Side-chain changes in a minibinder against an antibiotic biosynthesis monooxygenase

The site on this antibiotic biosynthesis monooxygenase from Pseudomonadota posed a problem of mixed chemistry. Small residues, prolines, a tryptophan and charges of both signs lay across helix, strand and loop, and an 89-residue helical binder had to compete with water for that surface. Nothing here was measured; all structures and outcomes were computed.

Target sequence: MFARITQFKMKPGMRDAAEAKMNELKDQIMGMEGMHSFTNVMNEDGTGFVVAVVQSKETSNANASKVAKLWGHFAEFLEGPPSPAGYDVVVHWDKG

Starting binder: LSLRRYRKRVERIQRMLQRGDPRWFREFLRFMREYVRENPGRRHIVRLAYLIARYGRRNYNLALIQLYMLEVLLRLAEREEERRARSGQ

A model of the two together, with the target as the first chain:
Amino acid sequence: MFARITQFKMKPGMRDAAEAKMNELKDQIMGMEGMHSFTNVMNEDGTGFVVAVVQSKETSNANASKVAKLWGHFAEFLEGPPSPAGYDVVVHWDKG
Amino acid sequence: LSLRRYRKRVERIQRMLQRGDPRWFREFLRFMREYVRENPGRRHIVRLAYLIARYGRRNYNLALIQLYMLEVLLRLAEREEERRARSGQ
């Protein structure tokens, strides 16, 4: 498994609008080939991360254009462009 | 050049980058110089263009995200101008 972790900073006051947009895109996000999990976290000051775990690095690379297009929908909510980084998953545990 | 035509140029640059055409960056710099000259007051778009020029050449995923954000900002600016035209004279 491979994780794309993307740091972002949201403009003040945009949480509700950005969350609504994210919910509109849920089926597109979760429908991406090889998607295992998607988690979006944010602090009170608007800094946050998206953690997307996918089947492989090759899957992540194949999805790059779709992921970038999805980020485009958030341009008005963000302080600036987000900062993506990729990682091999060492462990991924769900409480089950 | 209208905002619509600038947006279409950004769309072409996106396709060049996605194809792996290395000339995308030269075409982007041409777009940026023309856009900034004609639209210096659109600070959010101008700032993003400079960030692409500075950081985008060496990072495919970042450049692609930035170009899609740029296209969306141009589209929003185009719609804003249309609304002002309809509510003004």

Each mutant was made from, and compared with, the template, meaning the best design up to that point.

Leu64Lys with Leu73Val was flagged for a predicted loss of affinity. Both mutations lay in the binder's fourth helix, one adding a charge and the other a shorter, β-branched side chain. Neither the start nor the mutant could be placed reliably on the target, so contacts offered no explanation. The start remained the template.

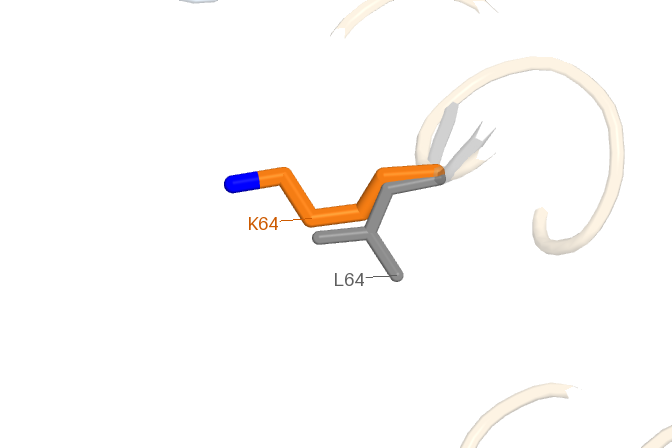
Leu64Lys, with the old binder laid onto the new pose, the old side chain gray and the new one orange; target residues, blue in other close-ups, are too distant to appear. Throughout, dashed lines are the polar contacts of just the one model drawn; a bond that most other predictions lack is treated as absent in the text.

With Tyr68Phe, binding was expected to decrease relative to the template. The mutation removed a hydroxyl from the fourth helix and kept the aromatic ring. The binder's placement stayed uncertain, leaving the loss unexplained, and tyrosine was retained.

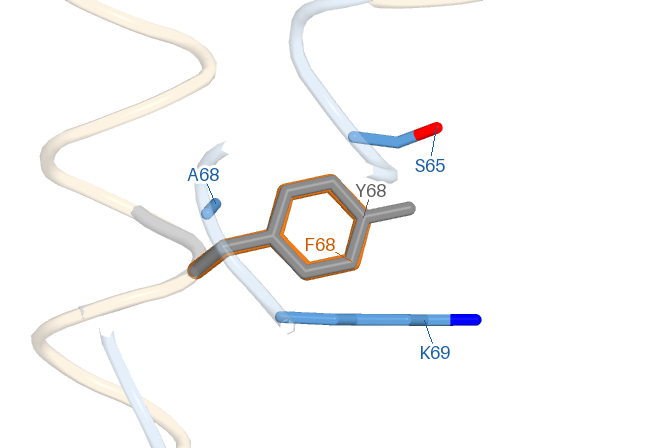
Tyr68Phe, with the old binder laid onto the new pose, beside target Ser65, Ala68 and Lys69.

Val72Ser probably left the binder holding the target more tightly, according to the prediction. The complex now had a well-defined arrangement, in which this fourth-helix serine hydrogen-bonded to the backbone of target Gly72. Glycine leaves its backbone accessible to a small polar group, and removing valine, whose β-branch suits helices poorly, may also have helped. This mutant became the template.

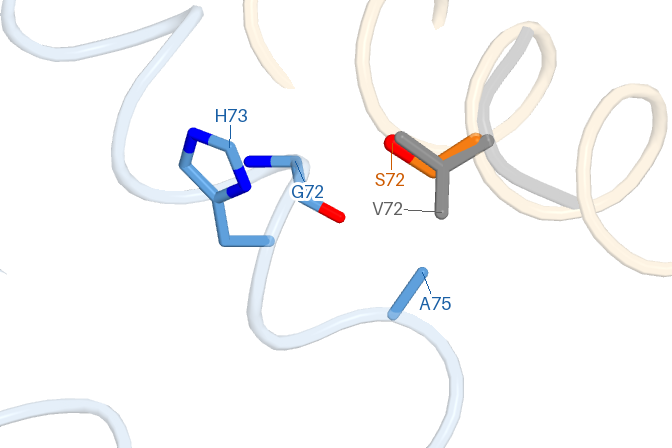
Val72Ser beside target Gly72, His73 and Ala75.

After Leu62Arg and Ser72Met, the binder was predicted to hold on about as tightly as the template. Binder position 62, also in the fourth helix, stayed peripheral: leucine grazed target Pro82 and Pro84, and arginine grazed Ser83 and Pro84. Methionine gave up the serine's hydrogen bond but lay against target Gly72, His73 and Ala75, perhaps an even trade. Neither mutation was kept.

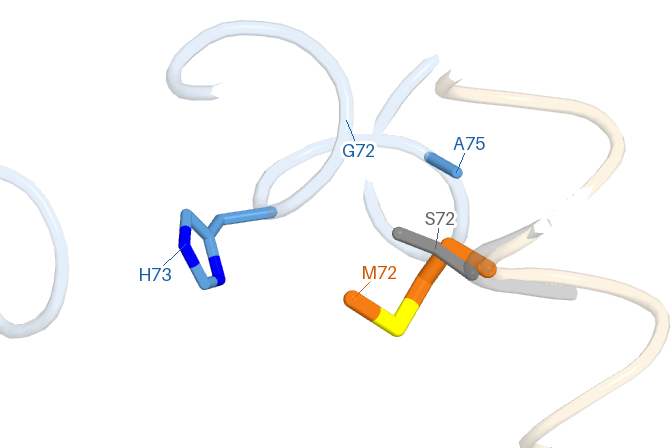
Ser72Met beside target Gly72, His73 and Ala75.

Tyr60Phe registered as making little difference to computed affinity. This fourth-helix tyrosine had only brushed target Ala64 and Ser65, and phenylalanine brushed Ala64 alone. The hydroxyl apparently contributed little at this edge of the interface, and the template stood.

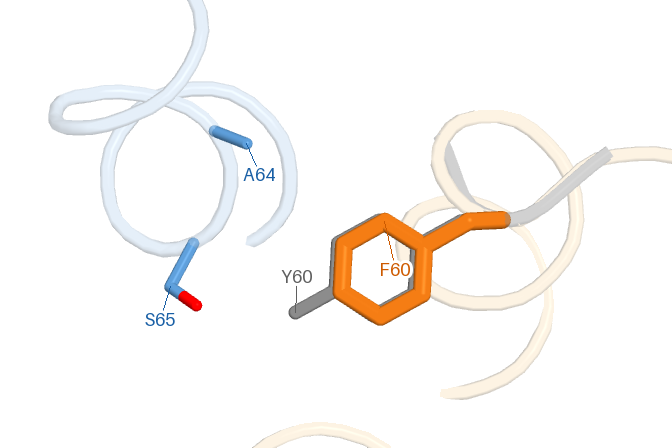
Tyr60Phe beside target Ala64 and Ser65.

Once Leu64Val and Leu73Met were introduced, binding was expected to fall far below that of the template. Binder Leu64 had rested on target Ser65 and Ala68, and binder Leu73 on target Ala75, whereas the mutant had no dependable placement. Leucine may have had the right reach and shape for these small residues, although the pairing hid which mutation did the harm. Both leucines stayed.

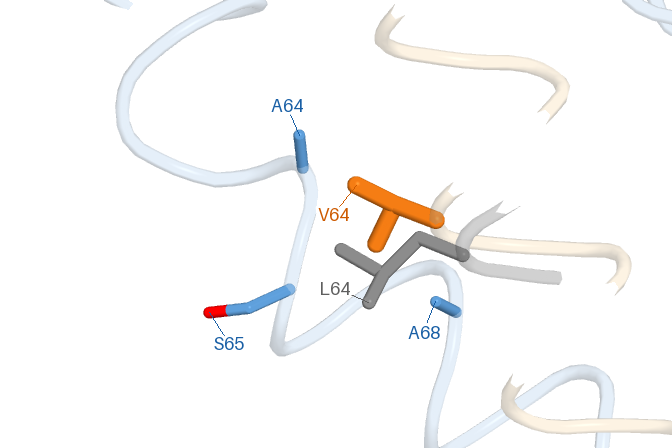
Leu64Val beside target Ala64, Ser65 and Ala68.

Asn59Ile probably left the binder much more weakly bound in the modelled complex. The asparagine sat in a binder loop just before the fourth helix and made no lasting contact with the target, so lost contacts could not explain why the mutant's placement became uncertain. Asparagine often supports turns and helix starts that isoleucine cannot, which suggested a structural role. The mutation was dropped.

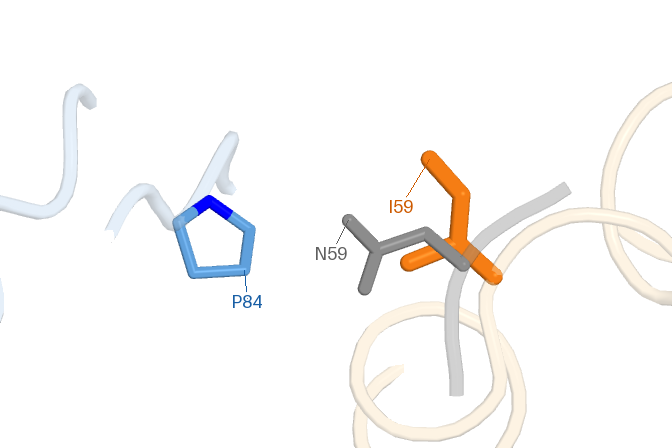
Asn59Ile with target Pro84.

After Ile65Val, the binder was predicted to hold the target more loosely than the template did. From the fourth helix, isoleucine had nestled among target Ala68, Trp71, Pro82 and Pro84. Valine, one carbon smaller, kept Ala68 and Pro82 but no longer reached Trp71 or Pro84, presumably leaving this hydrophobic hollow underfilled. A new contact between binder Leu64 and target Ala64 did not make up for it, and isoleucine was retained.

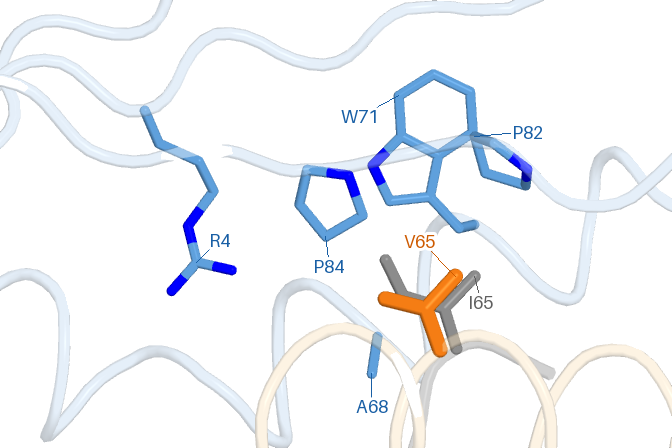
Ile65Val among target Arg4, Ala68, Trp71, Pro82 and Pro84.

Leu76Pro was flagged for a drop in predicted affinity. The leucine, farther along the fourth helix, had leaned on target Glu76, while proline made no persistent contact. Proline also lacks the backbone NH needed for helical hydrogen bonding, so it may have disturbed the helix as well. The template was unchanged.

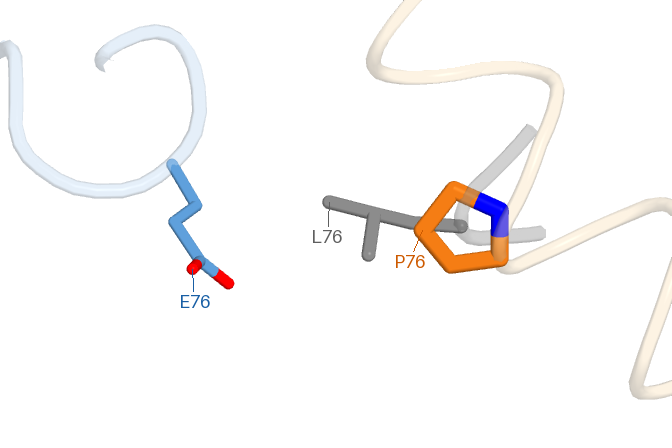
Leu76Pro beside target Glu76.

With Ile65Trp and Ser72Met together, binding was expected to decrease sharply. The template had the isoleucine in its hollow and the serine bonded to target Gly72, but the mutant could not be positioned with confidence. Because Ser72Met had been tolerated alongside Leu62Arg, the likelier cause was a tryptophan too bulky for the space beside target Trp71. Both mutations were discarded.

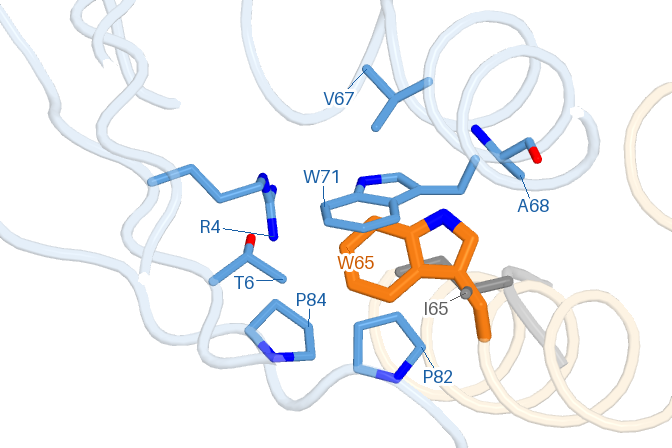
Ile65Trp among target residues including Ala68, Trp71, Pro82 and Pro84.

Arg47Lys with Ser72Gln probably left modelled binding just as tight. In the binder's third helix, arginine had hydrogen-bonded to the backbone of target Glu79, which lysine only skimmed. Glutamine replaced the serine's hydrogen bond with packing against target Gly72 and Ala75. Neither bond thus seemed indispensable, and the earlier gain at binder position 72 may have owed much to removing valine. The template kept Arg47 and Ser72.

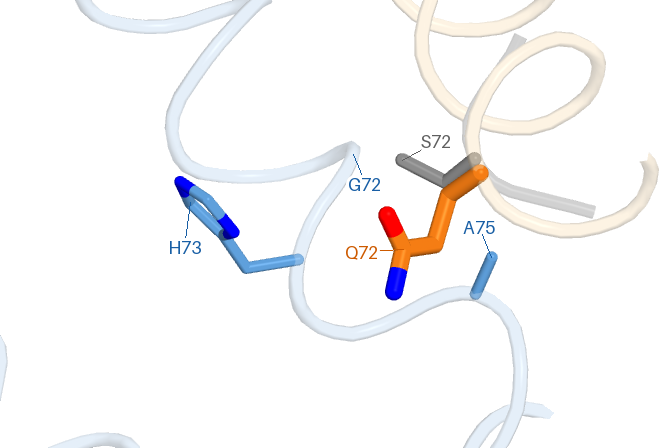
Ser72Gln beside target Gly72, His73 and Ala75.

After Gln66Met, the binder was predicted to hold on far more tightly than the template. Both side chains reached from the fourth helix to target Pro81, and binder Leu48 actually lost its contact with that proline, so the contacts alone did not explain the gain. Plausibly, a flexible, nonpolar thioether suited the proline ring better than an amide, which is costly to take out of water. This mutant became the template.

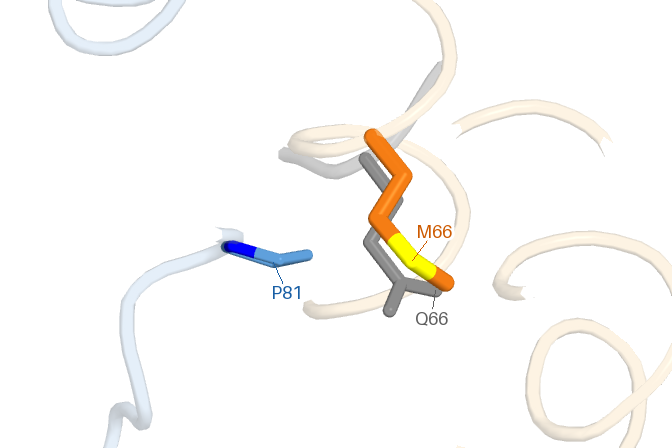
Gln66Met beside target Pro81.

Val36Ile came out as roughly neutral for predicted affinity. The position lay in the binder's second helix, where neither side chain engaged the target consistently, so the added carbon apparently had nothing to offer the interface. Valine stayed.

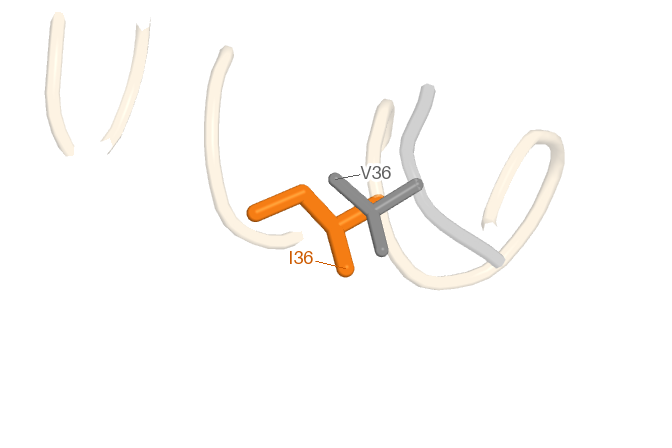
Val36Ile, with no target residue near enough to be drawn.

Once Met66Tyr was made, binding was expected to decrease relative to the template. Tyrosine kept the contact with target Pro81, extended it to Pro82 and hydrogen-bonded to the Pro82 backbone, none of which accounted for a loss. A rigid ring with a polar tip may have fitted this loop less comfortably than methionine, which was retained.

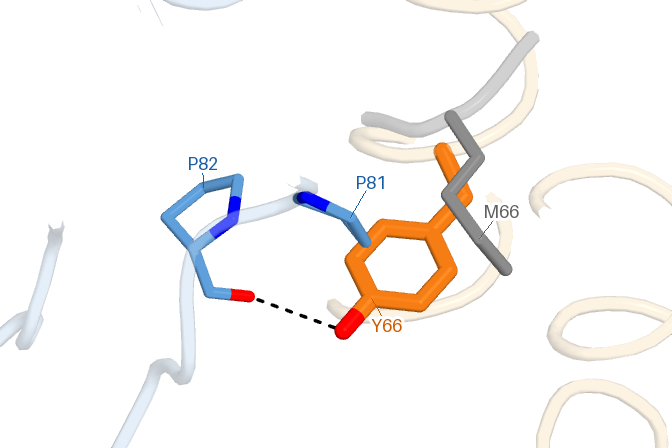
Met66Tyr beside target Pro81 and Pro82.

Glu38Val with Tyr68Phe probably left computed binding about where it was. Binder position 38, in the second helix, had no regular contact with the target in either form. Phenylalanine lay against target Ala68 and Lys69 as tyrosine had, although binder Leu64 lost touch with target Ser65. The ring seemed sufficient for that packing here, but Tyr68Phe alone had fared worse in the starting design. Neither mutation was carried forward.

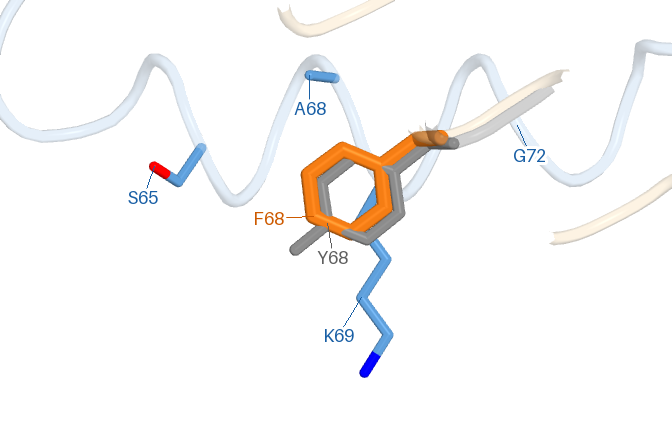
Tyr68Phe beside target Ser65, Ala68, Lys69 and Gly72.

After His44Glu and Asn61Glu, the binder was predicted to grip the target more tightly than the template did. In the third helix, histidine had made only glancing contact with target Lys11, Ala75, Glu76 and Leu78, whereas glutamate formed a salt bridge with Lys11. In the fourth, asparagine had grazed target Arg4 and Ala64, whereas glutamate formed a salt bridge with Arg4 and rested against target Pro84. Binder Leu48 also regained target Pro81. Charge pairing was the likely benefit, though neither mutation was tested alone. Both were kept.

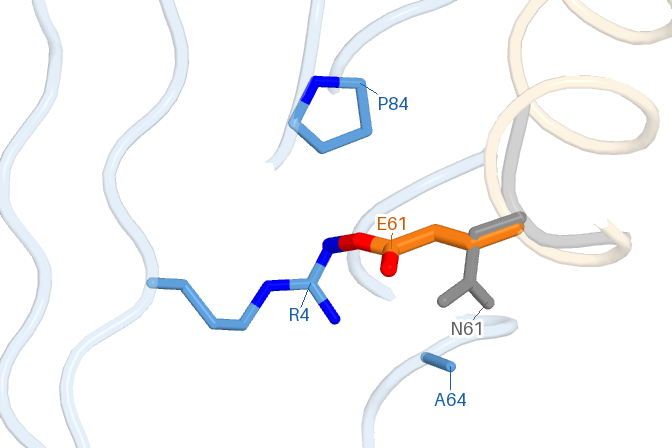
Asn61Glu beside target Arg4, Ala64 and Pro84.

The best design overall carried His44Glu, Asn61Glu, Gln66Met and Val72Ser. It ranked far above the start and had a confidently predicted interface.

Final binder: LSLRRYRKRVERIQRMLQRGDPRWFREFLRFMREYVRENPGRREIVRLAYLIARYGRRNYELALIMLYMLESLLRLAEREEERRARSGQ

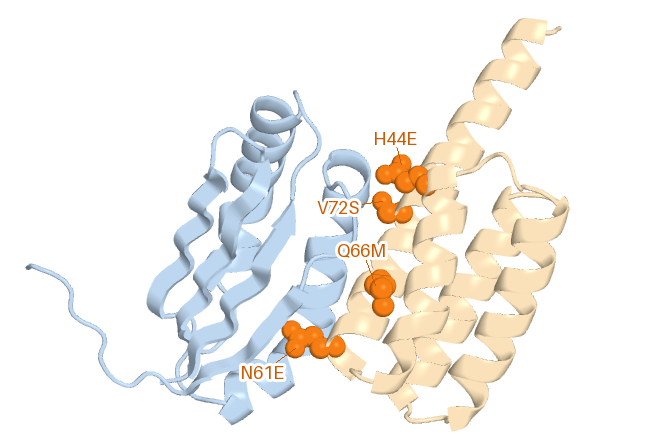
The whole final complex, with the target pale blue, the binder pale orange and side chains that differ from the start as orange spheres.

The predictions favored a binder whose fourth helix presented a closely fitted, mostly nonpolar face. Binder Ile65 filled the hollow by target Trp71, while binder Met66 covered target Pro81 together with binder Leu48, Leu51 and Met69. Leucines at binder positions 64, 73 and 76 and an aromatic ring at 68, preferably tyrosine, lay along the target helix. Opposite target Gly72, serine was preferred to valine, and methionine and glutamine were tolerated in paired mutants. Around this core, the predictions favored glutamates at binder positions 44 and 61, taken together, facing target Lys11 and Arg4.

The predictions argued against shrinking or greatly enlarging binder Ile65, placing glutamine or tyrosine at 66, and replacing Leu64 and Leu73 together. They also disfavored proline at binder position 76 and isoleucine in place of the loop residue Asn59, even though that asparagine had no lasting contact with the target.